Mutations in a minibinder against an IrrE N-terminal-like protein

The target is an IrrE N-terminal-like domain-containing protein from Brachymonas.

Target sequence: MLADLRAAGFPEPEIQAVRNTPPMWEQLTRFYAQGGRVQAIPAAFSAANGHPSAISFYVPEDPAQRTHSRYSSLAHELGHALFYPEQWNAMDSFGSAEAYARSREMGEAHAWLNQYTLCLEKVGGRSEL

Starting binder sequence: MTAEESYQALRERLGSDAELIQYYVNNQEEVPEYLRRVYAEQGEEFTEDDLYRLLMFLVRLIMQ

Folding the sequences together gives this model.
Amino acid sequence: MLADLRAAGFPEPEIQAVRNTPPMWEQLTRFYAQGGRVQAIPAAFSAANGHPSAISFYVPEDPAQRTHSRYSSLAHELGHALFYPEQWNAMDSFGSAEAYARSREMGEAHAWLNQYTLCLEKVGGRSEL
Amino acid sequence: MTAEESYQALRERLGSDAELIQYYVNNQEEVPEYLRRVYAEQGEEFTEDDLYRLLMFLVRLIMQ
Repeated sequence: MLADLRAAGFPEPEIQAVRNTPPMWEQLTRFYAQGGRVQAIPAAFSAANGHPSAISFYVPEDPAQRTHSRYSSLAHELGHALFYPEQWNAMDSFGSAEAYARSREMGEAHAWLNQYTLCLEKVGGRSEL
Repeated sequence: MTAEESYQALRERLGSDAELIQYYVNNQEEVPEYLRRVYAEQGEEFTEDDLYRLLMFLVRLIMQ
């Protein structure tokens, strides 16, 4: 787990926050136990995304590039993967386009609520939402 | 019941917005079960649409 965070470009203070924040460590452990992995996206890909089995981070080749807190982004993506993975069900599994869109909104809600929770619990200082 | 009324029922039980949100996140099945009982006591059914509206309400609270 920790080596994957380093490879995904987590600064050491944020790796320590993940390690030392019990609800974050528990969620990350649970994600790995279900076959999930944190991974780096190659520079040729610009997307960061959540998936039930993968949480991916873009690692810029120029280390001077600023990014949003990786701790906060990890908390967001764990919310998708652990608490509402149904948002990635195929569109034809829903009764309407509205039901599909609502499922996507439910997934984002779980991601934001989880992020809020883990940022409040963070050991070693606040993270921005 | 409205999303606000559902929120108030949870808020009375849990004491703060932070506690309510943390409880929901950590106990995904218990909040809907509790609200089903609260709704049933008033002759109403707690549906997936009610859960959706509650979650949208909670997100707005943390975003203000």

All structures and outcomes described here are model predictions, and none comes from an experiment.

Round 1 makes V25W in the starting binder, which serves as the first reference, and predicted affinity decreases sharply. The valine lies against the target's F83, L113 and N114. Tryptophan also reaches H110 and T117 and hydrogen-bonds to N114, but the binder's I21, Q22 and Y24 all lose interactions. The large ring probably crowds its neighbours out of place.

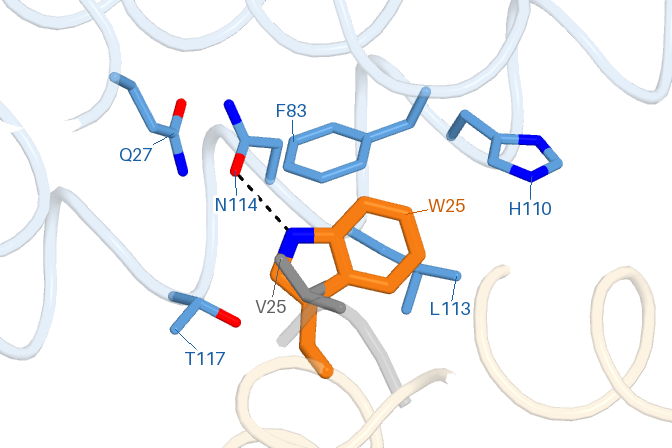
V25W near the target's F83, H110, L113 and N114, with the old side chain gray, the new one orange and target residues blue. Only one of the repeated predictions is pictured each time, with dashes for its possible hydrogen bonds; a bond that most other predictions lack is treated as absent in the text.

Round 2 tries Y24F, which is predicted to destabilize the complex. The tyrosine hydrogen-bonds to the target's H110 and rests against H110 and L113. Phenylalanine lacks only the hydroxyl, yet keeps no consistent contact, suggesting that the hydrogen bond holds the ring in position.

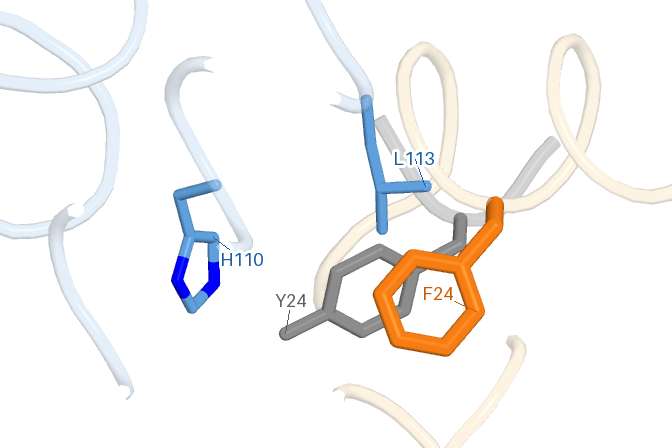
Y24F beside the target's H110 and L113.

With Y24Q+D49E+V59G in round 3, predicted affinity decreases steeply. The binder has no reliable modelled placement, so only the old contacts offer clues. The mutations remove the ring beside the target's H110, lengthen the side chain that forms a salt bridge with R102, and replace a valine touching A109 and L113 with helix-weakening glycine. Any of these could be responsible.

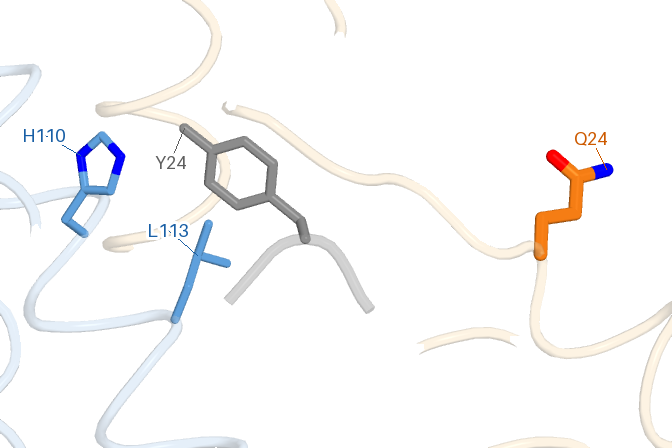
Y24Q, overlaid on the reference pose, with the target's H110 and L113.

Round 4 combines A18K+V25A+L55Y and is predicted to destabilize the complex severely. Again the pose is uncertain. Lysine adds charge near the target's Y116 and L120, alanine offers less nonpolar surface to F83 and L113, and tyrosine may be too bulky where leucine meets M106.

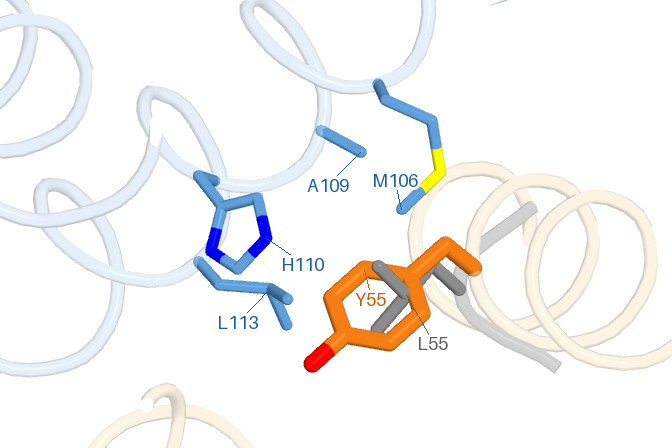
L55Y near the target's M106, A109, H110 and L113.

In round 5, P32I increases predicted affinity and becomes the reference. Neither proline nor isoleucine makes lasting contact with the target. Elsewhere, the binder's L55 gains the target's A109, while its M56 leaves E105. Replacing proline may adjust the binder's third helix, but the contacts do not establish a cause.

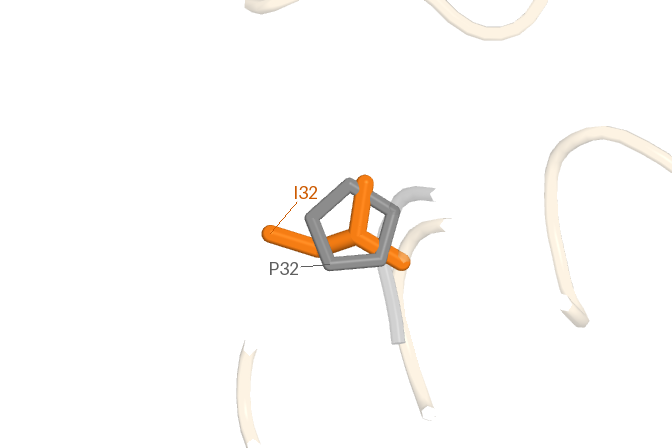
P32I, with no target residue close enough to be drawn.

Round 6 introduces V25P+Y52L, and a large decrease in predicted affinity follows. Proline, which tends to distort helices, touches the target's F83 instead of L113, N114 and T117. Leucine retains the tyrosine's contacts with R102, E105 and M106 but cannot hydrogen-bond to E105. The binder's Y24, L55 and I62 also lose packing, and gains at Q28 and V59 apparently do not compensate.

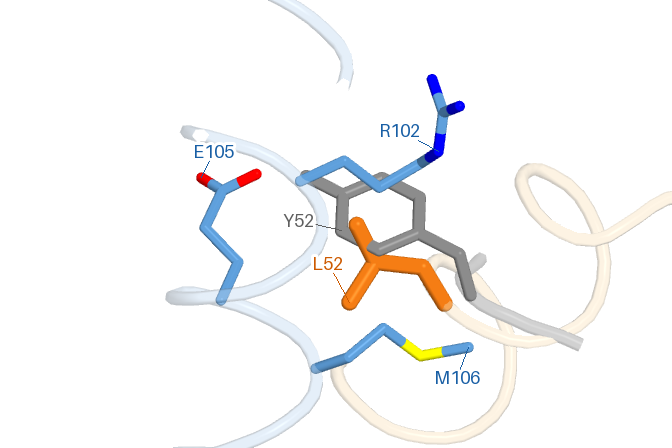
Y52L with the target's R102, E105 and M106.

E48K+D50S, in round 7, is predicted to stabilize the complex and is carried forward. Neither original acidic residue engages the target consistently. The new lysine forms a salt bridge with the target's E86, the serine stays unengaged, and the binder's M56 returns to E105. Charge pairing is a plausible explanation, although the two mutations are not tested separately.

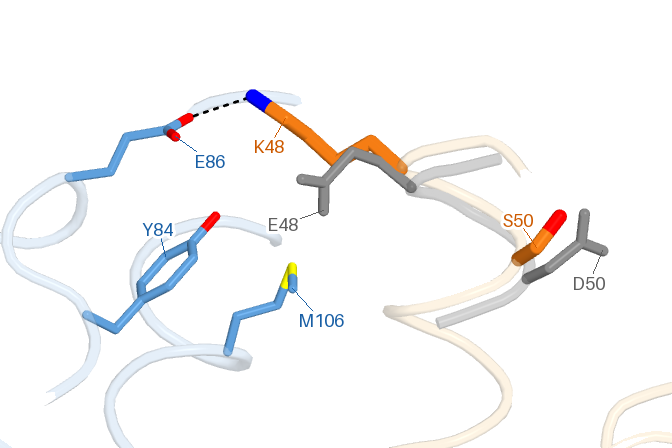
E48K+D50S with the target's Y84, E86 and M106.

Round 8 adds S6T+R13K+Q22A, and predicted affinity increases, making this the new reference. Binder positions 6 and 13, in the first helix, have no regular target contact before or after. Q22 lies against the target's T117 and hydrogen-bonds to E121, whereas alanine only grazes them, so that bond appears dispensable. Alanine favors helices, which may help, but the contacts do not explain the gain.

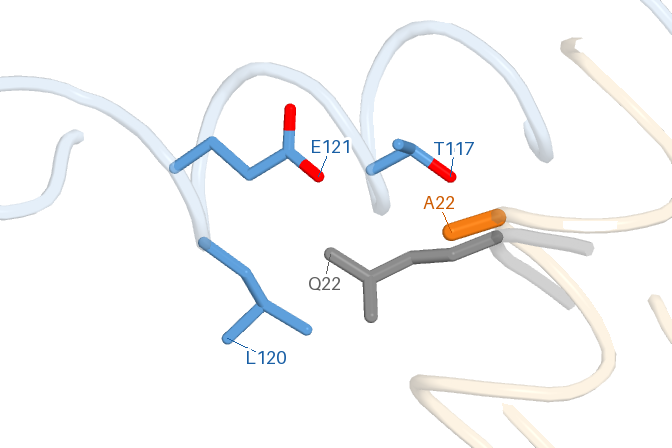
Q22A near the target's T117, L120 and E121.

For L51Q+Y52M+L58F in round 9, predicted affinity decreases greatly. The model cannot place the binder with confidence. A polar glutamine replaces the leucine beside the target's M106, methionine lacks the hydroxyl that bonds to E105, and a rigid ring replaces the leucine against L113. Each could disturb the binding face of the fourth helix.

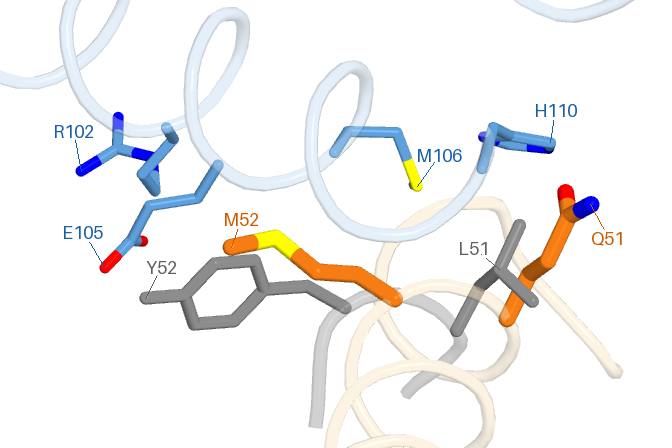
Y52M and L51Q with the target's R102, E105, M106 and H110.

Round 10 tests L51F+M56A, which is predicted to destabilize the complex strongly. Phenylalanine keeps the leucine's contact with the target's M106 and adds H110, alanine gives up the methionine's contact with E105, and the binder's V25 loses F83. Since round 5 improves despite losing the same E105 contact, crowding by the ring is a reasonable suspect, though unproven.

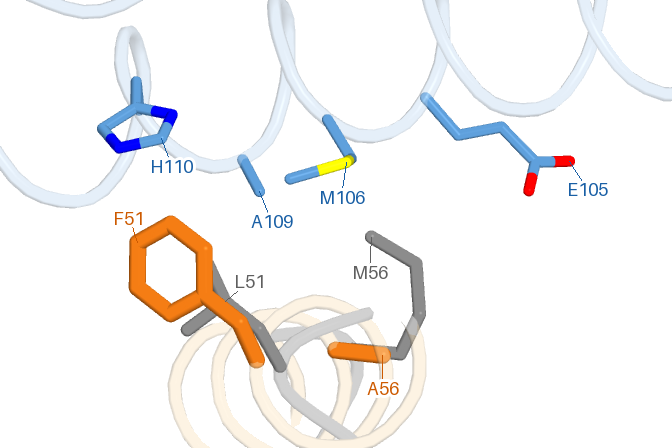
L51F+M56A with the target's E105, M106, A109 and H110.

The mutations Y52F+V59I of round 11 bring a large decrease in predicted affinity. Phenylalanine still meets the target's R102, E105 and M106, but without the hydrogen bond to E105. Isoleucine touches A109 and L113 as valine does, yet the binder's I62 loses W112 and L113, and its M56 loses E105. The missing hydroxyl and the added bulk may both matter.

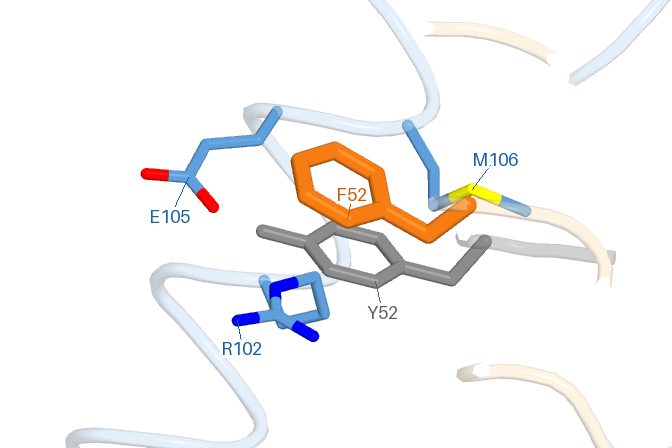
Y52F beside the target's R102, E105 and M106.

Round 12, Q28H+L51M, is predicted to destabilize the complex substantially. Glutamine hydrogen-bonds to the target's H110, while histidine lies against F83 instead. Methionine preserves the leucine's contact with M106. The binder's V25 trades F83 for T117, its M63 leaves W112, and its N26 and L55 pick up contacts. The lost bond to H110 may drive this rearrangement, but neither mutation is isolated.

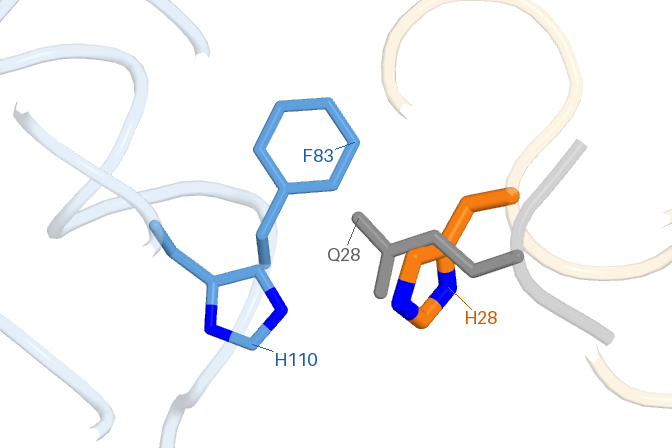
Q28H with the target's F83 and H110.

A18E in round 13 leaves predicted affinity essentially unchanged, and the reference stands. Alanine only brushes the target's Y116 and L120, whereas glutamate settles against both. The added contact may be offset by the cost of holding a charge near a largely nonpolar surface.

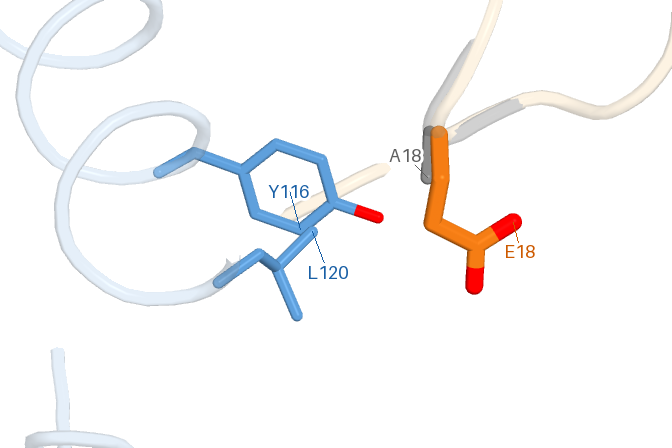
A18E beside the target's Y116 and L120.

Round 14 pairs A18M+V59I, and predicted affinity decreases sharply. Methionine makes no persistent contact with the target. Isoleucine again retains the target's A109 and L113, and again the binder's I62 loses L113 and its M56 loses E105. This echo of round 11 suggests that the extra methyl group nudges the helix away, although V59I is never tested alone.

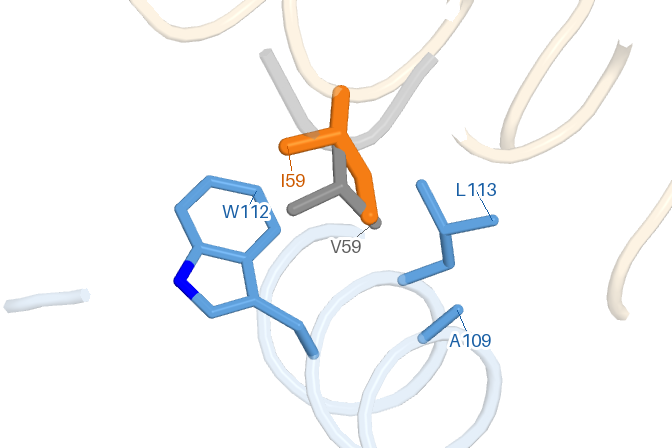
V59I with the target's A109, W112 and L113.

In round 15, I21L+Y52I is predicted to destabilize the complex severely. No dependable pose emerges. Leucine changes the branching of a side chain that sits against the target's L113 and Y116. At binder position 52, isoleucine lacks the hydroxyl that bonds to E105, like every other replacement tried there.

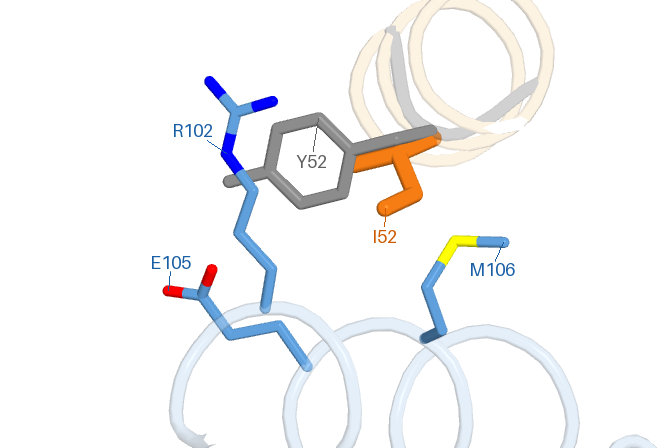
Y52I, overlaid on the reference pose, with the target's R102, E105 and M106.

With Y24F+M56V in round 16, predicted affinity decreases by a wide margin. Phenylalanine holds on to the target's L113 here but, as in round 2, loses H110. Valine does not reach E105 as methionine does, and the binder's V25 and L51 lose F83 and M106, respectively. Y24F is unfavorable alone, and the shorter, branched valine may add to the cost.

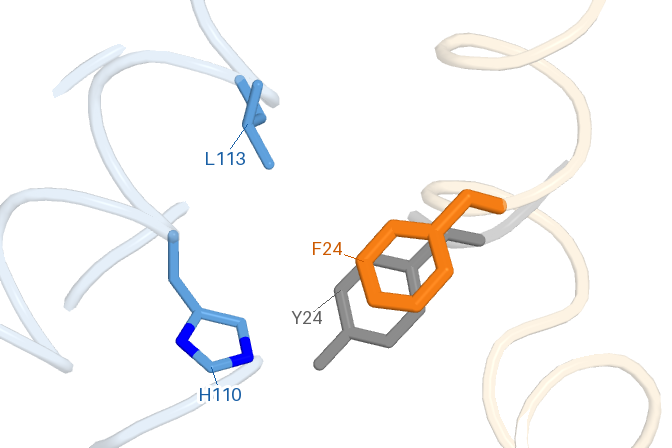
Y24F beside the target's H110 and L113.

The best design is the reference from round 8, carrying S6T+R13K+Q22A+P32I+E48K+D50S. Its predicted affinity is far higher than that of the starting binder, and its interface is modelled with confidence.

Final binder sequence: MTAEETYQALREKLGSDAELIAYYVNNQEEVIEYLRRVYAEQGEEFTKDSLYRLLMFLVRLIMQ

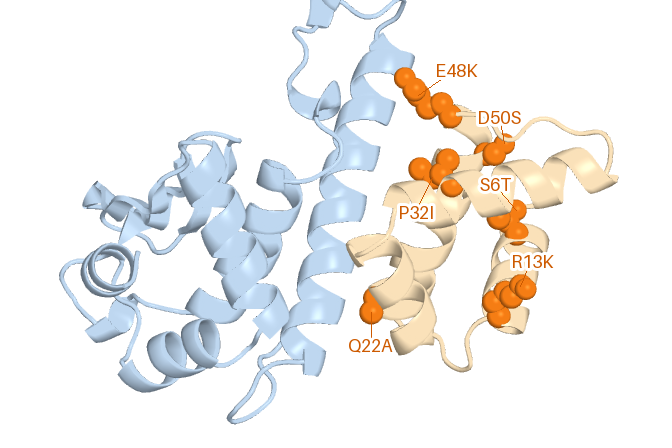
The final complex, with the target pale blue, the binder pale orange and side chains that differ from the start as orange spheres.

The predictions favor a binder whose second and fourth helices present closely fitted aliphatic side chains. Its I21, V25, L58, V59 and I62 surround the target's L113, with contacts extending to F83, A109, W112 and Y116. Its L51 and L55 cover the target's M106, while M56 and M63 reach E105 and W112. Polar partners complete the fit: the binder's Y24 and Q28 hydrogen-bond to the target's H110, its Y52 hydrogen-bonds to E105, and its D49 pairs with R102.

The predictions disfavor tryptophan at binder position 25 and loss of the Y24 hydroxyl, each shown by a single mutation. Combined mutations also argue, less directly, against replacing Y52, Q28 or L51 and against resizing V59. The favored changes lie at the rim or away from the target: isoleucine for proline at 32, lysine at 48 with serine at 50, and alanine at 22 with T6 and K13. The salt bridge from K48 to the target's E86 is not a steady feature of the final model, so it is a weaker guide than the core contacts.